# Fitting a helical minibinder to a charged, loop-rich site on a ChrB domain protein

Charged side chains and exposed backbone are already well served by water, so a binder that covers them has to offer good partners in return. That was the problem at this site, where acidic and basic residues, mostly in loops, lay among small nonpolar patches. The target was a ChrB C-terminal domain-containing protein from unclassified Candidatus Rokubacteria, and the binder was an 89-residue minibinder.

Target sequence: MRPASPAPAPPAPLGALRGRRWVTRPRPHVDRIASAWLIKRFVDPDAEFLFAPAEALPPDAIPFDVLGAELSHAGADCTFETLLRRAGLGDRRLAALAEIVHAADLRDDKYQREEARGLDVALRGLLAVTKDDHEVLATGMRLFDGLYATLGGAR

Starting binder: SAREERRHRRKYLLRRLEDALEELEEVQERYAAKVARAAAGEGGEGAEETLRRFLAVIRMTQAEIRKLLQQLVENYEEDARARGSDGDQ

A model of the two together, with the target as the first chain:
């Protein structure tokens, strides 16, 4: 028997990033759209998003929600939750949004968020009528801007 | 409760397993399409590296499925131990 691999290191916080290329799988749905929104609004304001299958990822792009990538589903979390932890963001609205995204994406009954089913249906509809994944992200990010603005109620 | 948490974890694992199986199926379909194009004379240089990339993704996906299955089995074993230990009410 080969020796067991060492336990993975705890995730480190993301540093400041600017103008990086970020890549995920084509046809993004709730977790990946939310993740791209978090990246663009809070992690890398000049982020460029690319879509590629796992076997053809650009070598200098940061993958997210791709199998084997560091910024992906981990433990009991979806990719948005991993990113939120790595970015070190303690915003209450982001925490509430994370519950909504988790419930919509994973459907494991962990969080009881009324917004989750509607969000899931709306974003599946967006994918169904929108061929261009960049357009899906642009429209979806506007939706997440709005949802974020209403959560918590404060400006 | 611990019972509710094990049930939520089981649903999470089943969802993750479903996604990994779909990914495996999709990467295999892309690989088959690539092979068919090469057989028709549409392949290019770098065929060996392309094959290695597909095989790496397939192996990684299979490893993830195996890990998820192991975690699912462990979840059911924990559930069984808790039922036998606490008596079923």
């Amino acid at each position: 028997m080969r020796p067991a691999s060492p336990a993975p290191a705890p995730p480190a916080p993301l540093g400041a990033l600017r103008g990086r290329r970020w890549v995920t799988r084509p046809r993004p749905h709730v977790d990946r759209i939310a993740s791209a929104w978090l990246i663009k609004r809070f992690v890398d304001p000049d982020a460029e998003f690319l879509f590629a299958p796992a076997e053809a990822l650009p070598p200098d792009a940061i993958p997210f929600d791709v199998l084997g990538a560091e910024l992906s589903h981990a433990g009991a979390d979806c990719t948005f939750e991993t990113l939120l932890r790595r970015a070190g963001l303690g915003d209450r609205r982001l925490a509430a949004l994370a519950e909504i995204v988790h419930a919509a994406d994973l459907r494991d009954d962990k969080y009881q968020r009324e917004e989750a089913r509607g969000l899931d249906v709306a974003l599946r509809g967006l994918l169904a009528v929108t061929k261009d994944d960049h357009e899906v992200l642009a429209t979806g990010m506007r939706l997440f801007d709005g949802l974020y603005a209403t959560l918590g109620g404060a400006r | 409760s611990a019972r509710e948490e094990r049930r939520h974890r089981r649903k999470y694992l089943l969802r993750r397993l479903e996604d990994a199986l779909e990914e495996l199926e999709e990467v295999q379909e892309r690989y088959a399409a690539k092979v068919a194009r090469a057989a028709a004379g549409e392949g290019g240089e770098g065929a060996e590296e392309t094959l290695r990339r597909f095989l790496a993704v397939i192996r990684m996906t299979q490893a993830e499925i195996r890990k998820l299955l192991q975690q699912l089995v462990e979840n059911y074993e924990e559930d069984a131990r808790a039922r036998g230990s606490d008596g079923d009410q």

Every structure and every verdict on binding here came from computation, not measurement.

In the starting model, binder helix 1 ran past the target's H73 to A76 and D105 to K110, while helix 2 rested against the target's A54, E55 and L67. Each design was compared with its parent sequence, the best binder up to that point. Residues belong to the binder unless marked as the target's.

## 1. H8->F + R9->W

With H8->F + R9->W, predicted affinity decreased sharply. H8 had rested against target D109 and K110, and R9 had hydrogen-bonded to the backbone of target G75. The mutant could not be placed reliably on the target. Bulky, mostly nonpolar rings may have suited these polar loops poorly.

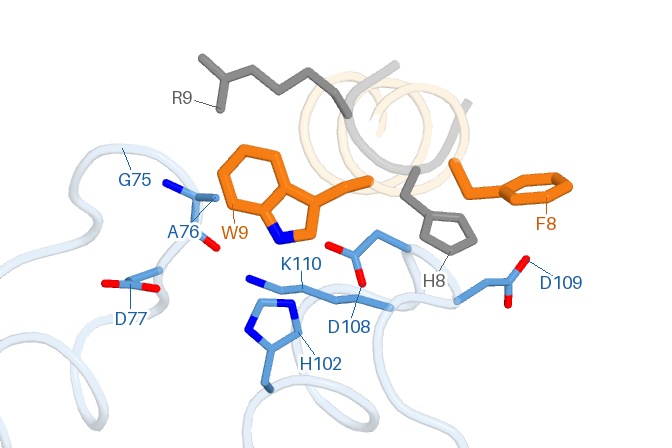
H8->F + R9->W overlaid on the parent pose near target G75, D109 and K110, with old side chains gray, new ones orange and target residues blue. Throughout, dashed lines are the polar contacts of just the one model drawn; a bond that most other predictions lack is treated as absent in the text.

## 2. R9->Q + R30->Y

R9->Q + R30->Y was predicted to bind far worse. Besides altering the partner of target G75, it removed the positive charge with which R30 had paired with target E55. No dependable binding mode emerged, and either arginine could have mattered.

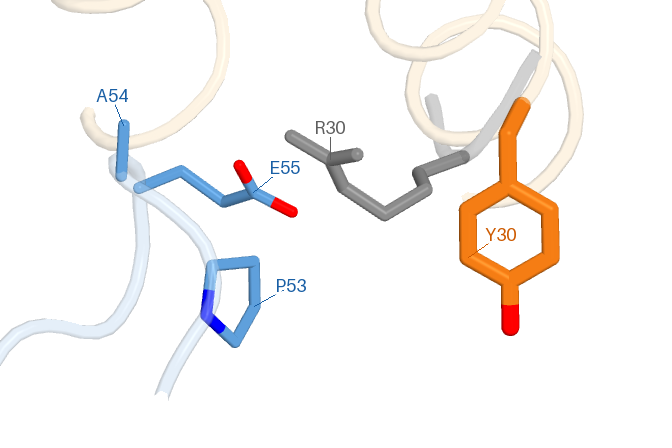
R30->Y overlaid on the parent pose beside target P53, A54 and E55.

## 3. R16->L + F54->H

Predicted affinity decreased with R16->L + F54->H, and the binder sat differently. R16 had leaned on target H73, whereas L16 met target R25 and L67. H54 kept no stable contact where F54 had lain against target E55. The leucine's new contacts apparently did not repay what was lost.

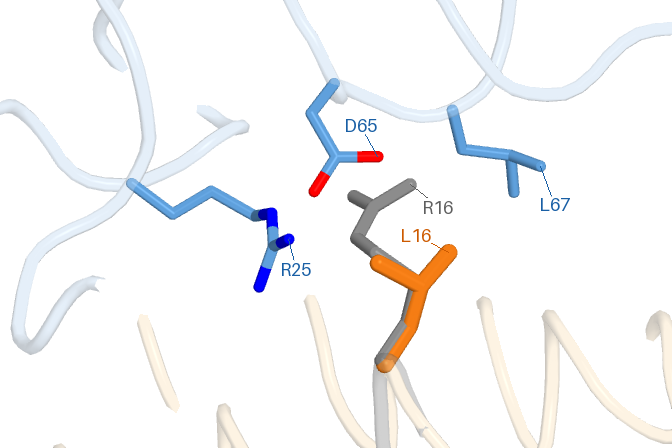
R16->L near target R25, D65 and L67, with the parent overlaid on the new pose.

## 4. R7->K + F54->A + M60->F

The design carrying R7->K + F54->A + M60->F was predicted to bind much worse. R7 had formed a salt bridge with target D109, F54 had touched target E55, and M60 had met target L67. Lysine kept the charge, so the changes in bulk on helix 2 were plausible culprits, but the model was too uncertain to tell.

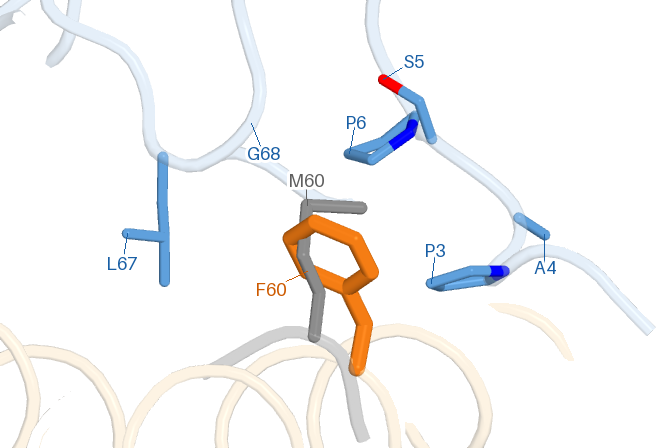
M60->F with target P3 to P6, L67 and G68.

## 5. F54->I + E64->G

F54->I + E64->G caused a large decrease in predicted affinity, leaving no trustworthy pose. It removed the ring beside target E55 and the side chain against target L67. Glycine also tends to destabilize helices, which may have added to the cost.

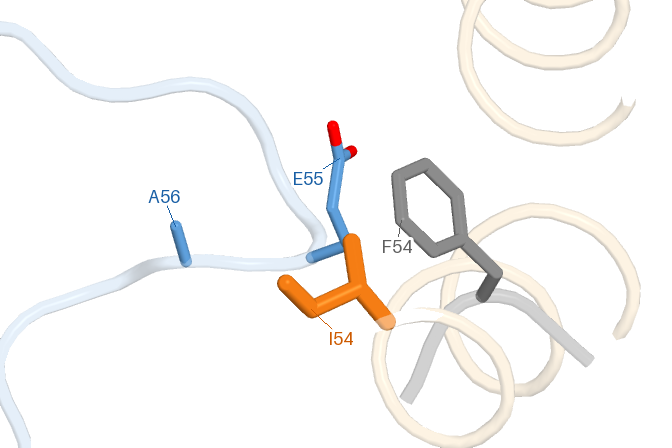
F54->I overlaid on the parent pose near target E55 and A56.

## 6. R15->I + E23->V

After R15->I + E23->V, the binder was predicted to bind far worse, and its placement became uncertain. R15 had hydrogen-bonded to the backbone of target D105 and pressed against target L106, while E23 had only grazed target R25 and A54. Isoleucine's side chain cannot donate that bond, a loss that perhaps outweighed any relief from repulsion by target R107 and R124.

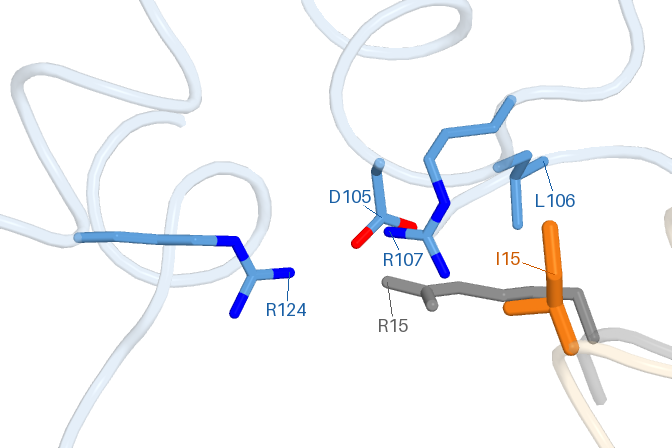
R15->I among target D105, L106, R107 and R124.

## 7. D19->Q + M60->L

D19->Q + M60->L was predicted to bind better. D19 had lacked a stable partner, but Q19 hydrogen-bonded to target D105. L60 kept methionine's contact with target L67, and R16 gained one with target L106. A neutral amide plausibly suited the target's aspartate better than another carboxylate, although the leucine may also have helped. This became the parent sequence.

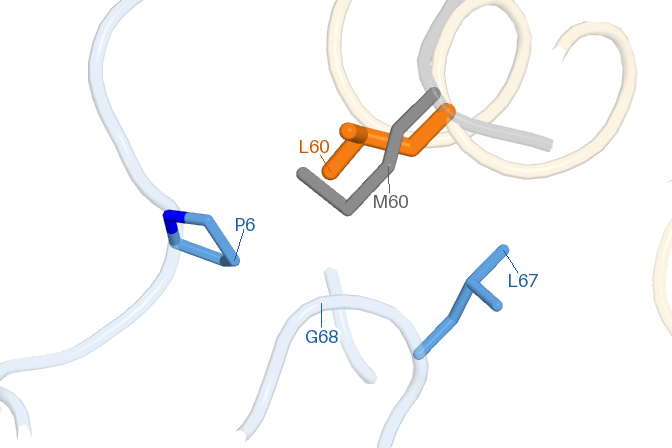
M60->L beside target P6, L67 and G68.

## 8. F54->Y + V57->A

Introducing F54->Y + V57->A decreased predicted affinity. Y54 still lay against target E55, but A57 reached only that glutamate, where valine had also covered target A54. Thinner packing was a likely cause, though a cost from the added hydroxyl could not be excluded.

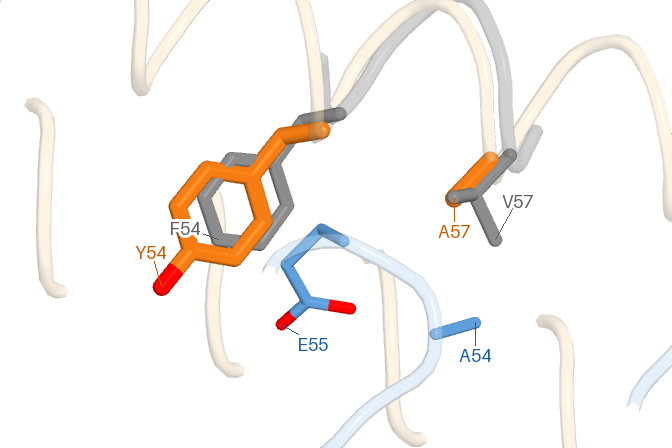
F54->Y + V57->A next to target A54 and E55.

## 9. R37->K + A80->L

R37->K + A80->L left predicted affinity about the same. Neither position engaged the target consistently before or after, and design 7 remained the parent sequence.

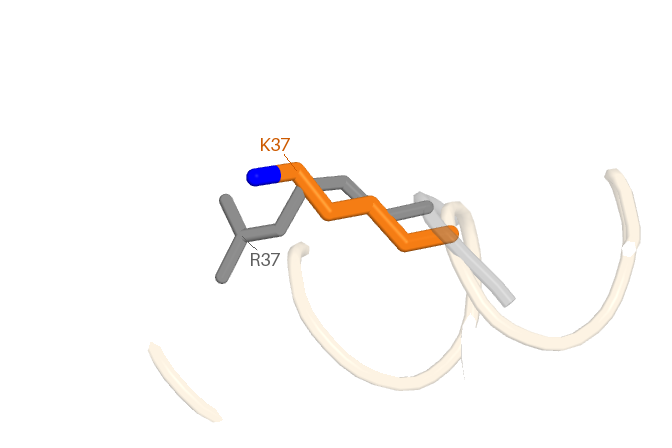
R37->K, with no target residue close enough to draw.

## 10. H8->K + Y12->H + R16->H

Predicted affinity decreased steeply for H8->K + Y12->H + R16->H. In the parent, Y12 had nestled among target G75, A76, L106 and D108, hydrogen-bonding to the backbone of target G75 and D77. H8 had bonded to the backbone of target D108, and R16 had touched target H73 and L106. The shorter histidines may have lacked the reach for this network, but there was no reliable pose to check.

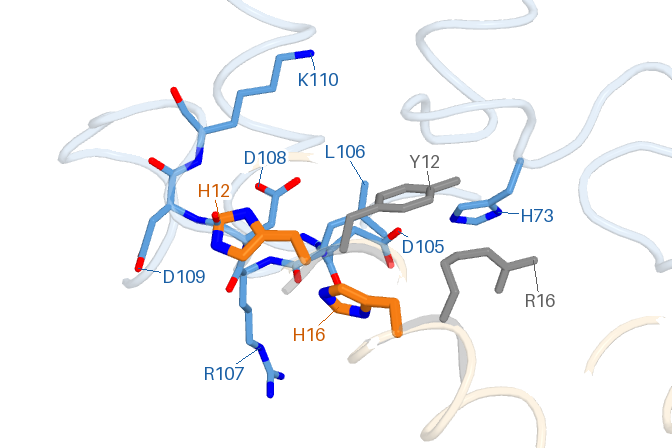
Y12->H + R16->H overlaid on the parent pose near target H73, L106 and D108.

## 11. E4->A + E64->Y

E4->A + E64->Y was predicted to bind much worse, with no convincing docked arrangement. E4 had made no lasting contact, whereas E64 had lain against target L67. A ring may have fitted poorly there, though the mutations were not separated.

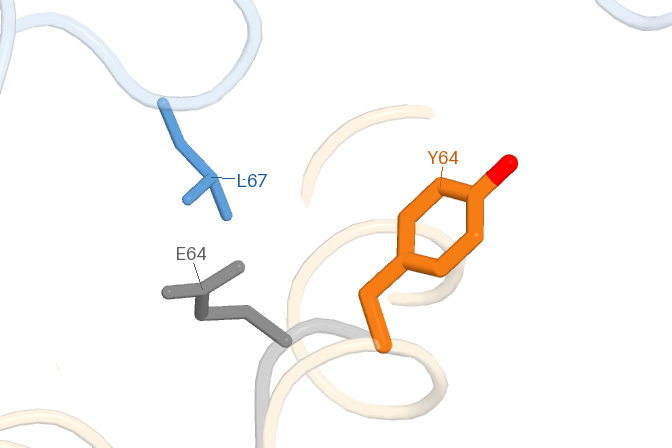
E64->Y overlaid on the parent pose beside target L67.

## 12. Q19->D + E23->D

With Q19->D + E23->D, the design was predicted to bind worse. The hydrogen bond to target D105 disappeared, as did R16's contact with target L106. D23 preserved the salt bridge that E23 made with target R25 in the parent, so suspicion fell mainly on position 19.

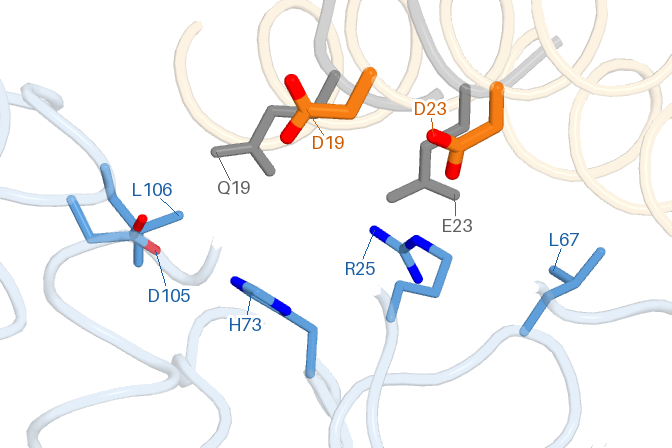
Q19->D + E23->D with target R25, D105 and L106.

## 13. R9->F + Q19->D

R9->F + Q19->D greatly decreased predicted affinity, and the complex could not be modelled with confidence. Neither new side chain could donate a hydrogen bond, so losing the links to target G75 and D105 was a reasonable explanation.

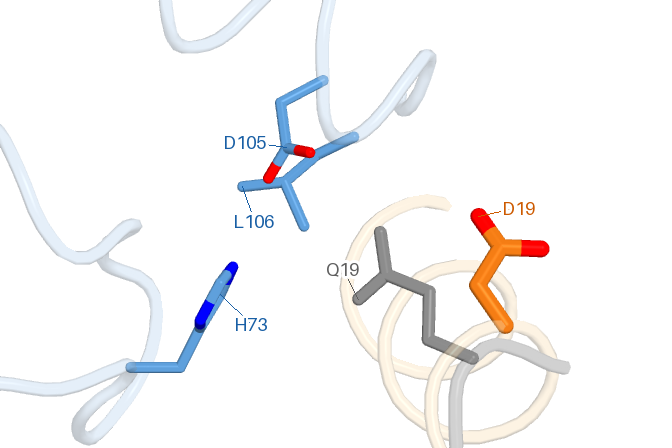
Q19->D overlaid on the parent pose near target H73, D105 and L106.

## 14. Q19->D + R37->K

The Q19->D + R37->K design was predicted to bind worse. The binder shifted, losing the bond to target D105, R16's contact with target L106 and E23's salt bridge with target R25. Position 37 stayed out of contact, and its mutation had looked harmless in design 9, which strengthened the case for glutamine at 19.

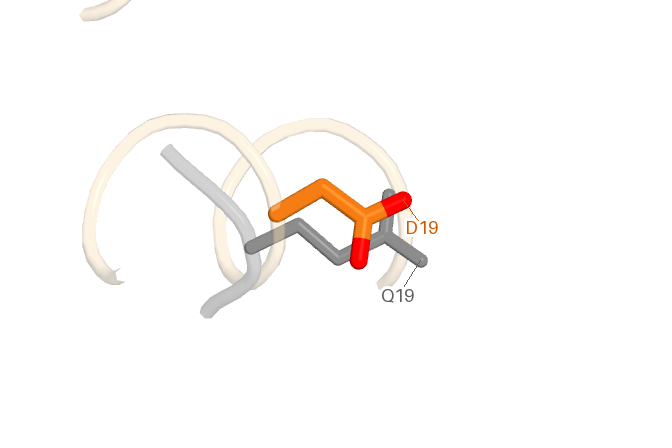
Q19->D with the parent overlaid on the new pose and no target residue near enough to draw.

## 15. A20->L + L69->H

Predicted affinity increased with A20->L + L69->H. Leucine reached target L67 where alanine had found no steady partner, and K11 gained packing against target D109. Position 69 remained off the interface. Extra nonpolar burial by L20 was the likelier reason, although it was not tested alone. Both mutations were carried forward.

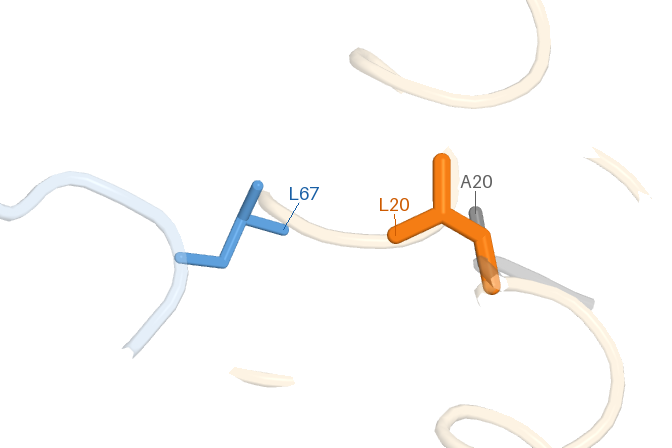
A20->L beside target L67.

## 16. E23->D + V27->S + E64->M

E23->D + V27->S + E64->M was predicted to bind worse. D23 retained the salt bridge with target R25, and S27, like valine, only brushed target E55. M64 lost the contact with target L67, despite being more hydrophobic than glutamate. R53 also traded packing against target E55 for a hydrogen bond to its backbone. Either change on helix 2 might have contributed.

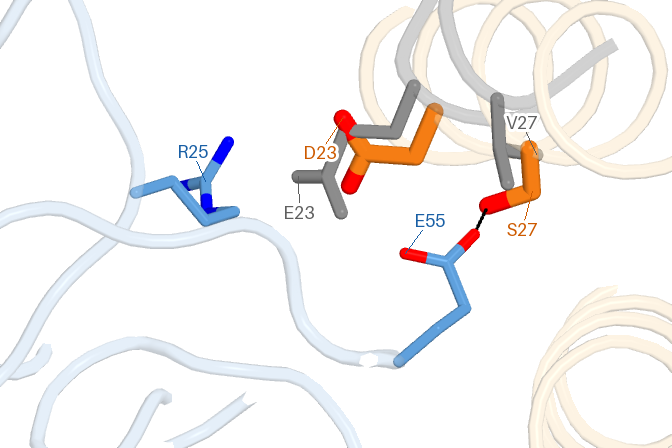
E23->D + V27->S near target R25 and E55.

## 17. H8->N + K34->F + D79->T

With H8->N + K34->F + D79->T, the binder was predicted to bind better, and the mutations were kept. N8 sat against target D108 and D109, giving up histidine's contact with target K110 and its bond to the backbone of target D108. R7's salt bridge and K11's packing with target D109 also went, while positions 34 and 79 stayed unengaged. The contacts did not explain the gain.

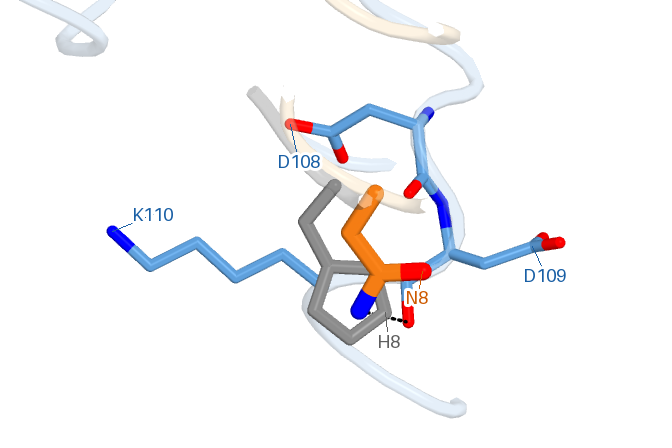
H8->N beside target D108, D109 and K110.

## What this target wants from a binder

Design 17 was the best overall, with a confidently modelled interface, and was predicted to bind far better than the start. It carried H8->N + D19->Q + A20->L + K34->F + M60->L + L69->H + D79->T.

Final sequence: SAREERRNRRKYLLRRLEQLLEELEEVQERYAAFVARAAAGEGGEGAEETLRRFLAVIRLTQAEIRKLHQQLVENYEETARARGSDGDQ

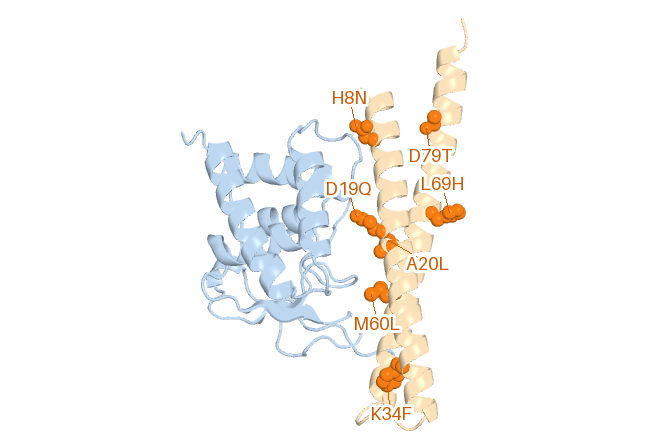
The whole final complex, with the target pale blue, the binder pale orange and side chains that differ from the start as orange spheres.

Since mutations always came in groups, preferences at single positions remained inferences. On helix 1, the predictions favored long hydrogen-bond donors: Y12 for the backbone of target G75, and R15 and Q19 for target D105, with R16 lying across target H73 and L106. Complementary charges flanked them, as K11, E23 and R30 paired with target D109, R25 and E55, respectively.

For packing, the predictions favored surrounding target L67 with leucines at 20 and 60, supported by T61 and E64. They also favored keeping F54 against target E55 and the branched V57 across target A54 and E55.

They disfavored aspartate at 19, near the acidic target D105, and designs with aromatic rings at 60 or 64. Every design that replaced R9, R16, F54 or E64 was predicted to bind worse, so these looked best left alone, even though R9 was not among the final contacts.